# Mutating a minibinder against a DUF3224 domain-containing protein

The target is a DUF3224 domain-containing protein from Actinomycetes.

Target sequence: MTTHALSALVISNWQESAVESPKGGAALAQATADAVFTGALDGGGRSTLLLVYPPEGVASFAGTQTFAGTLNGRSGTFVLQLTGTFENNTASVTWSVMPDSATGDLRGLRGRGGYKSSADAPAAEAILDYELS

Starting binder sequence: NRIDLDDYSPEFIERQKRQARELAEKLGLEYSEEVFEEFFAKNGFFALIFEPDLYRALYEKLKQ

A model of the two together, with the target as the first chain:
């Protein structure tokens, strides 16, 4: 049975630095940020991302989002793998629970979802459609 | 840990500046190319989406 978890997500402490790349090609960067979840997910975590800025087209990224806290009252940790794009001041993310990453009362967690974040809203709606065991 | 804007193509930098101007207008922020260049170097190209208050604070510091 799949449960639809809705949470508010606030990203802060965004830190970005260039990664070695040749001039004339896609620029590469890495970023970290803090995440605070409230709602079905209640807790926090850390984003770690690799960013690609092509000479033309939209920026894209991939990485991980950790979580520690509760999911609908169950305590534990887990890691989300994610991909996304930055276009028109909007981050659009798709994520899934990394296999075997969940601990505590969340052991056996599986799920997928994502979020869209825009600067004209203070928090994004984060979605996780999940199953336990 | 600062981003060197000279590591990026001029076309990329101009695109980031255009997007920053559009976002500043949407958020009611004062636009300054000088402040945005410093902001990008310190925080990254997408930090404004997540941290508009950092830009506002930097603007006040540099334009006082």
């Amino acid at each position: 049975m799949t449960t639809h978890a809705l949470s508010a997500l606030v990203i802060s402490n965004w830190q970005e630095s260039a990664v070695e790349s040749p001039k004339g090609g896609a620029a590469l960067a890495q970023a970290t940020a803090d995440a605070v979840f409230t709602g079905a997910l209640d807790g926090g975590g850390r984003s770690t991302l690799l960013l690609v800025y092509p000479p033309e087209g939209v920026a894209s990224f991939a990485g991980t989002q950790t979580f520690a806290g509760t999911l609908n009252g169950r305590s534990g940790t887990f890691v989300l793998q994610l991909t996304g794009t930055f276009e028109n001041n909007t981050a659009s993310v798709t994520w899934s629970v990394m296999p075997d990453s969940a601990t505590g009362d969340l052991r056996g967690l599986r799920g997928r979802g994502g979020y869209k974040s825009s600067a004209d809203a203070p928090a994004a709606e984060a979605i996780l459609d999940y199953e336990l065991s | 840990n600062r981003i060197d804007l000279d590591d990026y193509s001029p076309e990329f930098i101009e695109r980031q500046k255009r997007q920053a101007r559009e976002l500043a207008e949407k958020l009611g922020l004062e636009y300054s190319e000088e402040v945005f260049e410093e902001f990008f170097a310190k925080n990254g190209f997408f930090a404004l989406i997540f941290e508009p208050d950092l830009y506002r604070a930097l603007y006040e510091k540099l334009k006082q």

All structures and binding effects described here are predicted by computation rather than measured in a laboratory.

## Step 1: Ile49 to Val

The binder with Ile49 to Val is predicted to bind about as avidly as the parent, meaning the best design so far. Ile49, in the binder's third helix, rests against target Phe86, Asn89 and Ser118. Valine is shorter but still branched and nonpolar, which may be enough, although this variant cannot be placed reliably on the target. The starting design remains the parent.

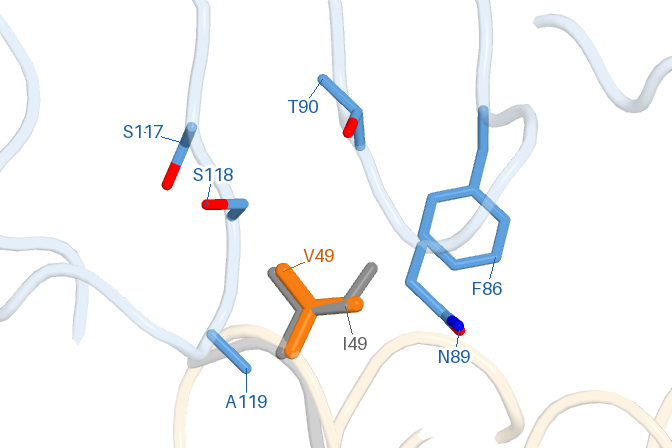
Ile49 to Val near target Phe86, Asn89 and Ser118, with the old side chain gray, the new one orange and target residues blue. These views use one predicted model apiece and draw its polar contacts as dashes; the description keeps to bonds found in a majority of the models.

## Step 2: Tyr8 to Phe

Tyr8 to Phe produces predicted binding roughly equivalent to the parent's. This binder loop residue lies against target Ala27, and phenylalanine keeps its ring while dropping the hydroxyl. The hydroxyl therefore seems dispensable at this stage, though the variant's position is uncertain. Tyr8 stays.

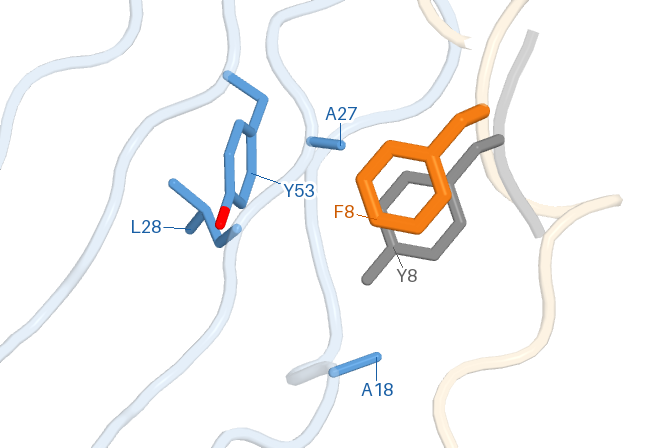
Tyr8 to Phe beside target Ala18, Ala27 and Tyr53.

## Step 3: Ile3 to Val and Ile49 to Pro

Once Ile3 to Val and Ile49 to Pro are made, the modelled interaction is undermined. In the parent, Ile3 reaches from a loop to target Glu16, and Ile49 meets target Phe86. No dependable complex emerges for the variant. Proline lacks the backbone NH that helices use for hydrogen bonding, making it a plausible but unproven cause. Both mutations are dropped.

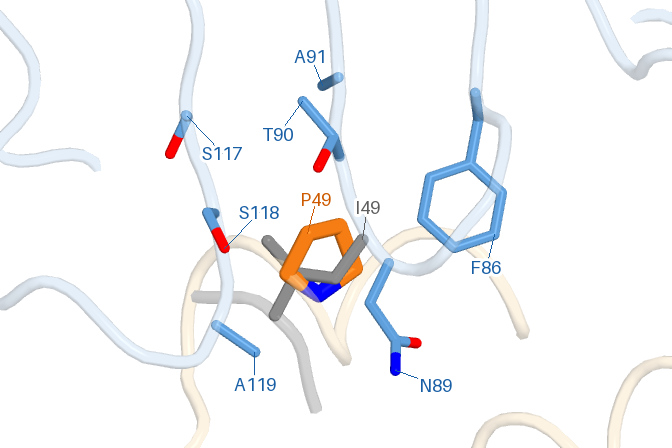
Ile49 to Pro near target Phe86, Asn89 and Ser118.

## Step 4: Phe46 to Gly and Phe50 to Tyr

The sequence containing Phe46 to Gly and Phe50 to Tyr is predicted to bind far more tightly, and it becomes the parent. Both sites lie in the third helix. Gly46 gives up the ring's contacts with target Trp14, Tyr53, Ala59 and Phe86, but forms a backbone hydrogen bond to target Glu16.

Tyr50 keeps phenylalanine's contacts with target Ile11 and Trp14, extends to Phe86, Ala91, Tyr115 and Ser117, and hydrogen bonds to Tyr115. Removing one ring may let the other settle into this aromatic pocket, but the two contributions cannot be separated.

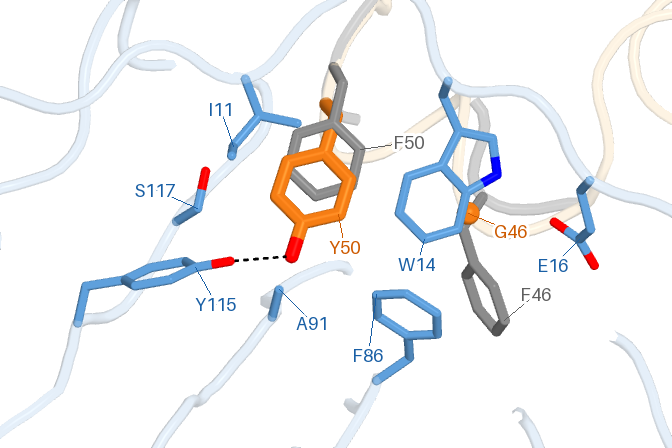
Phe46 to Gly and Phe50 to Tyr among target Trp14, Glu16, Phe86 and Tyr115.

## Step 5: Tyr8 to Met

The binder with Tyr8 to Met is expected to bind less avidly than the parent. Methionine still touches target Ala27 and adds Tyr53, but elsewhere binder Arg15, Ala47 and Tyr50 lose their packing against target Glu56, Trp14 and Tyr115, respectively. Since phenylalanine is tolerated in step 2, a rigid ring here may help seat the binder. Tyr8 is retained.

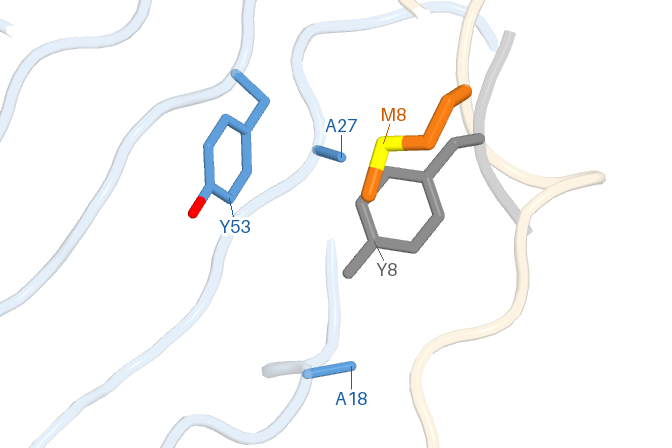
Tyr8 to Met beside target Ala18, Ala27 and Tyr53.

## Step 6: Ser9 to Pro

Ser9 to Pro produces tighter predicted binding and is carried forward. Both residues touch target Pro55 from a loop just before the first helix, and binder Glu11 now joins them there. Proline restricts the backbone and offers a nonpolar ring, so it may hold this loop in a shape that suits the target.

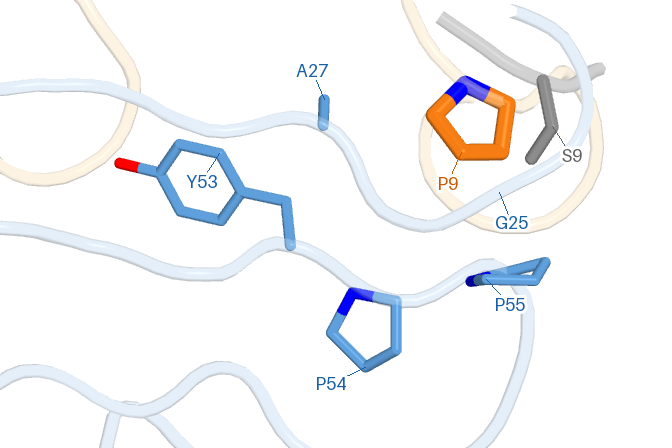
Ser9 to Pro near target Tyr53, Pro54 and Pro55.

## Step 7: Gly44 to Arg and Pro52 to Trp

With Gly44 to Arg and Pro52 to Trp in place, the computed interaction is severely weakened. The parent's Gly44 sits in a loop grazing target Glu16, while Pro52, in the fourth helix, meets target Ala119. Bulky replacements could crowd the interface or alter the backbone, but there is no trustworthy structure to check. The parent stands.

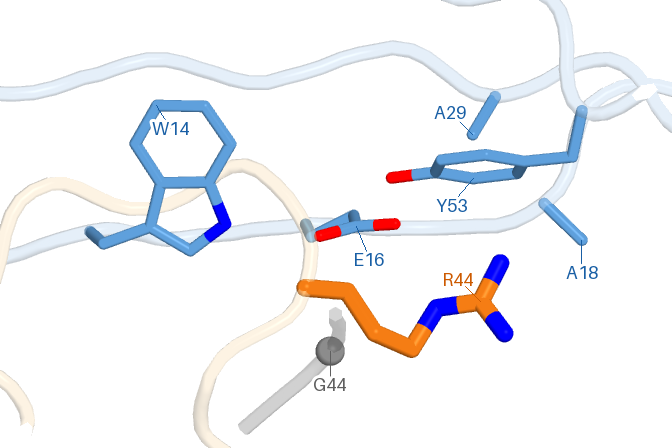
Gly44 to Arg, overlaid on the parent's pose, near target Trp14, Glu16 and Tyr53.

## Step 8: Tyr50 to Gln and Glu51 to Arg

The sequence containing Tyr50 to Gln and Glu51 to Arg is predicted to bind far more loosely and is set aside. It removes both the ring beside target Tyr115 and the loop glutamate that hydrogen bonds to the backbone of target Asn13 and Trp14. Either loss could matter, but the new contacts cannot be modelled with confidence.

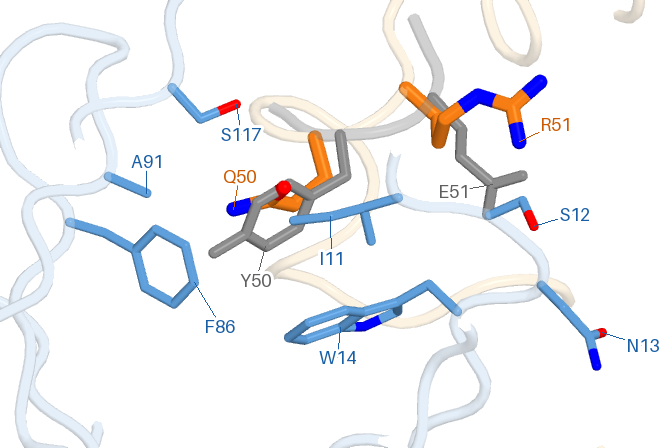
Tyr50 to Gln and Glu51 to Arg near target Ile11, Asn13 and Trp14.

## Step 9: Ile49 to Leu and Tyr50 to Phe

The binder with Ile49 to Leu and Tyr50 to Phe is expected to bind much less avidly. Leu49 trades target Asn89 for Ala91, Ser118 and Ala119. Phe50 keeps only target Ile11 and Trp14, losing the rest of the pocket and the hydrogen bond. The missing hydroxyl may unseat the ring, or leucine may shift the helix. Neither mutation is kept.

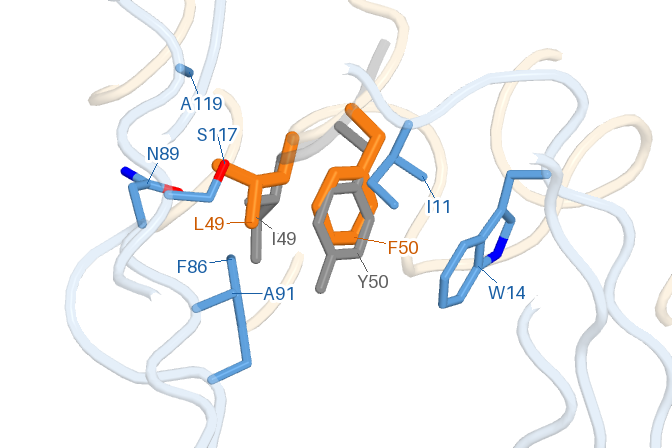
Ile49 to Leu and Tyr50 to Phe among target Ile11, Trp14, Phe86 and Ala119.

## Step 10: Ile3 to Met and Phe12 to Lys

Ile3 to Met with Phe12 to Lys produces much looser predicted binding. Met3 extends from target Glu16 to Ser17 and Ala18, and Lys12, in the first helix, still meets target Tyr53. However, binder Arg15 loses its hydrogen bonds to the backbone of target Pro54 and Pro55, and binder Glu11 approaches the likewise negative target Glu56. These costs probably outweigh the added packing, and the parent stays.

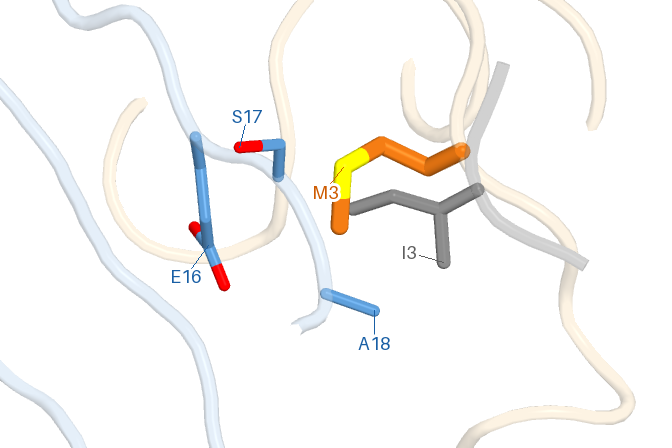
Ile3 to Met along target Glu16, Ser17 and Ala18.

## Step 11: Ile49 to Ser

Once Ile49 to Ser is made, the modelled interaction is greatly undermined. Serine reaches target Phe86 but no longer Asn89 or Thr90, and new contacts from binder Gln19 do not compensate. Given the tolerance for valine, this position appears to need nonpolar bulk. Ile49 stays.

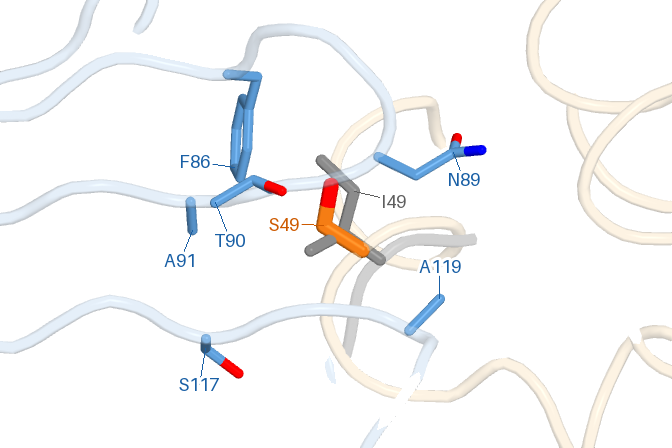
Ile49 to Ser beside target Phe86, Asn89 and Thr90.

## Step 12: Phe12 to Met and Leu48 to Val

The sequence containing Phe12 to Met and Leu48 to Val is predicted to bind more loosely and is dropped. Met12 preserves the contact with target Tyr53, while position 48, in the third helix, only skims the target before and after. The contacts explain little, though an aromatic ring may suit Tyr53 better than a flexible chain.

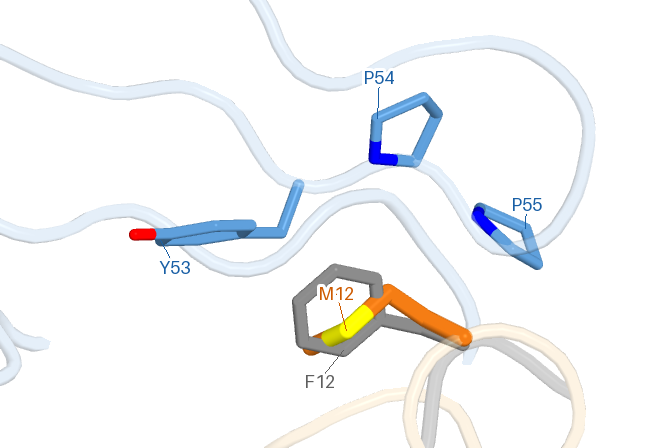
Phe12 to Met near target Tyr53, Pro54 and Pro55.

## Step 13: Phe12 to Leu and Tyr50 to Phe

The binder with Phe12 to Leu and Tyr50 to Phe is expected to bind far less avidly. Leu12 still touches target Tyr53, and this time Phe50 keeps all of tyrosine's packing partners, lacking only the hydrogen bond to target Tyr115. That points toward the hydroxyl, although the lost ring at binder position 12 may share responsibility. The parent is unchanged.

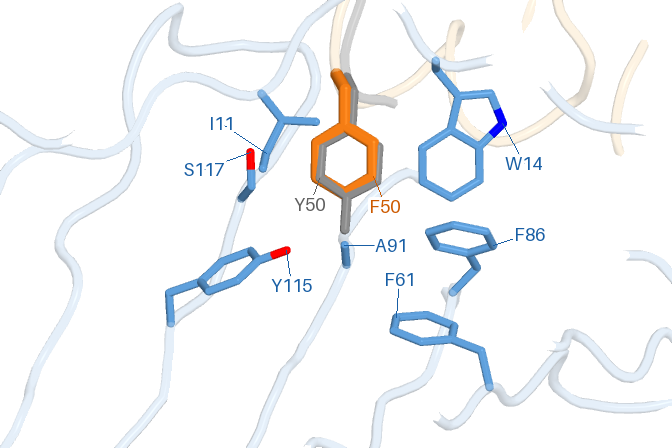
Tyr50 to Phe among target Trp14, Phe86 and Tyr115.

## Step 14: Asn43 to Asp and Gly46 to Leu

Asn43 to Asp with Gly46 to Leu produces far looser computed binding. Position 43, in the second helix, remains at the fringe of the interface. Leu46 gains contacts with target Trp14, Leu51, Tyr53, Phe61 and Phe86, but loses the backbone hydrogen bond to Glu16. Meanwhile, binder Tyr50 parts from target Phe86 and Ala91, suggesting that bulk at position 46 competes with it. The pair is discarded.

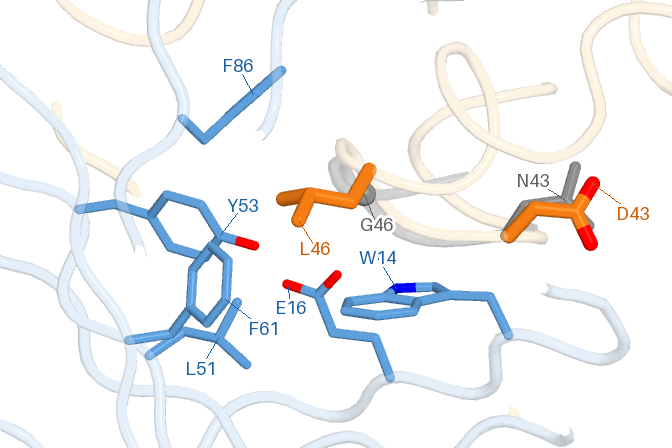
Asn43 to Asp and Gly46 to Leu near target Trp14, Glu16, Tyr53 and Phe86.

## Step 15: Phe12 to Glu and Phe45 to Leu

After Phe12 to Glu and Phe45 to Leu, the predicted interaction is weakened. Both positions still touch target Tyr53, and Leu45, in the third helix, keeps the backbone hydrogen bond to target Glu16. Binder Arg15 loses its bond to target Pro54, as in step 10, so a charge at position 12 may unsettle the first helix. The parent is retained.

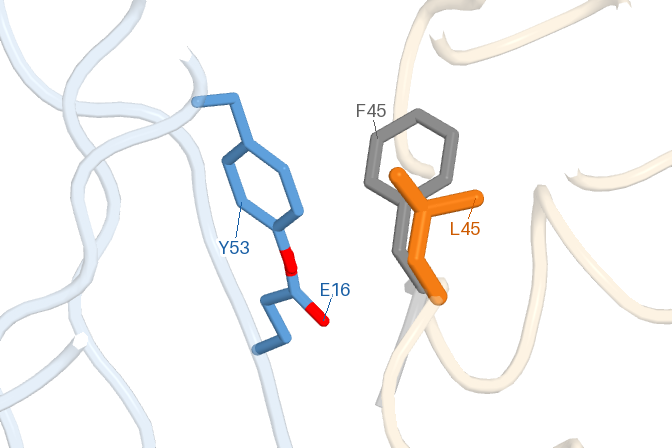
Phe45 to Leu beside target Glu16 and Tyr53.

## Step 16: Glu22 to Lys and Phe45 to Leu

The sequence containing Glu22 to Lys and Phe45 to Leu is predicted to bind more tightly, and it becomes the parent. Leu45 holds on to target Glu16 and Tyr53 and adds Phe86. Lys22, in the first helix, merely brushes target Asn88 and Asn89, but nearby binder Gln19 gains packing with the former and a hydrogen bond to the latter's backbone.

These gains apparently outweigh a lost salt bridge between binder Lys26 and target Asp120. Neither mutation is tested alone, but the result suggests that Glu12 is the liability in step 15.

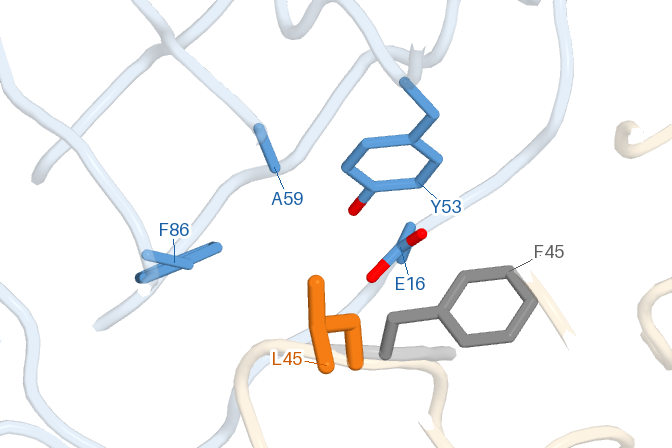
Phe45 to Leu among target Glu16, Tyr53, Ala59 and Phe86.

## Step 17: Pro9 to Glu and Glu51 to Leu

The binder with Pro9 to Glu and Glu51 to Leu is expected to bind much less avidly. Glu9 abandons target Pro55. Binder Leu51 touches target Trp14, but its hydrocarbon side chain cannot replace glutamate's hydrogen bonds to the target backbone. Both losses plausibly contribute, and neither mutation is kept.

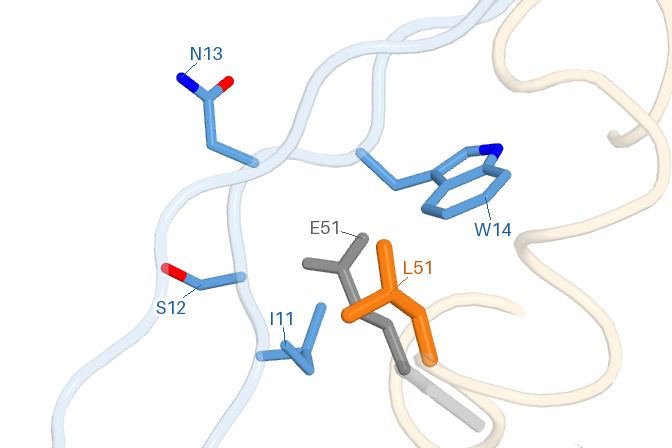
Glu51 to Leu beside target Ser12, Asn13 and Trp14.

## The final design and what the target wants

The best design comes from step 16 and is predicted to bind far more tightly than the start. It carries Ser9 to Pro, Glu22 to Lys, Phe45 to Leu, Phe46 to Gly and Phe50 to Tyr.

Final binder sequence: NRIDLDDYPPEFIERQKRQARKLAEKLGLEYSEEVFEEFFAKNGLGALIYEPDLYRALYEKLKQ

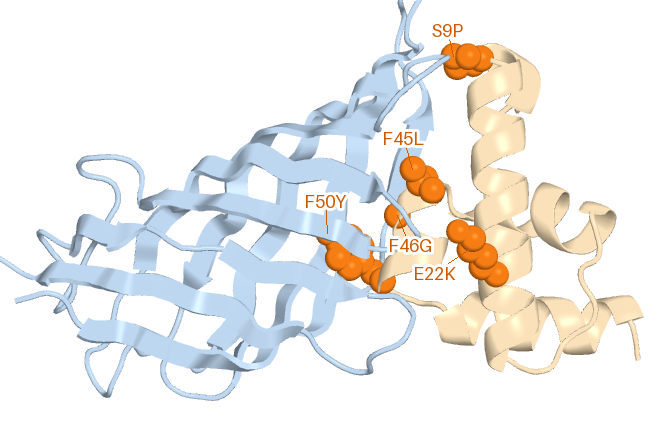
The final complex, with the target pale blue, the binder pale orange and the side chains that differ from the start as orange spheres.

The predictions favor tyrosine at binder position 50, packed among target Ile11, Trp14 and Phe86 and hydrogen bonded to Tyr115, together with glycine at binder position 46. Around this pair, they favor isoleucine or valine at 49, glutamate at 51 to bond with the target backbone, and leucine at 45 combined with lysine at 22. Near target Ala27, Tyr53 and Pro55, they favor aromatic rings at binder positions 8 and 12, proline at 9, and an Arg15 able to reach the target backbone.

They disfavor serine at 49 and methionine at 8. Less certainly, since these mutations come in pairs, they also argue against bulk at 46, proline at 49, charge at 12, large residues at 44 and 52, and replacing Tyr50 or Glu51. Extra packing does not appear to repay the loss of the hydrogen bonds made by binder Arg15, Tyr50 and Glu51.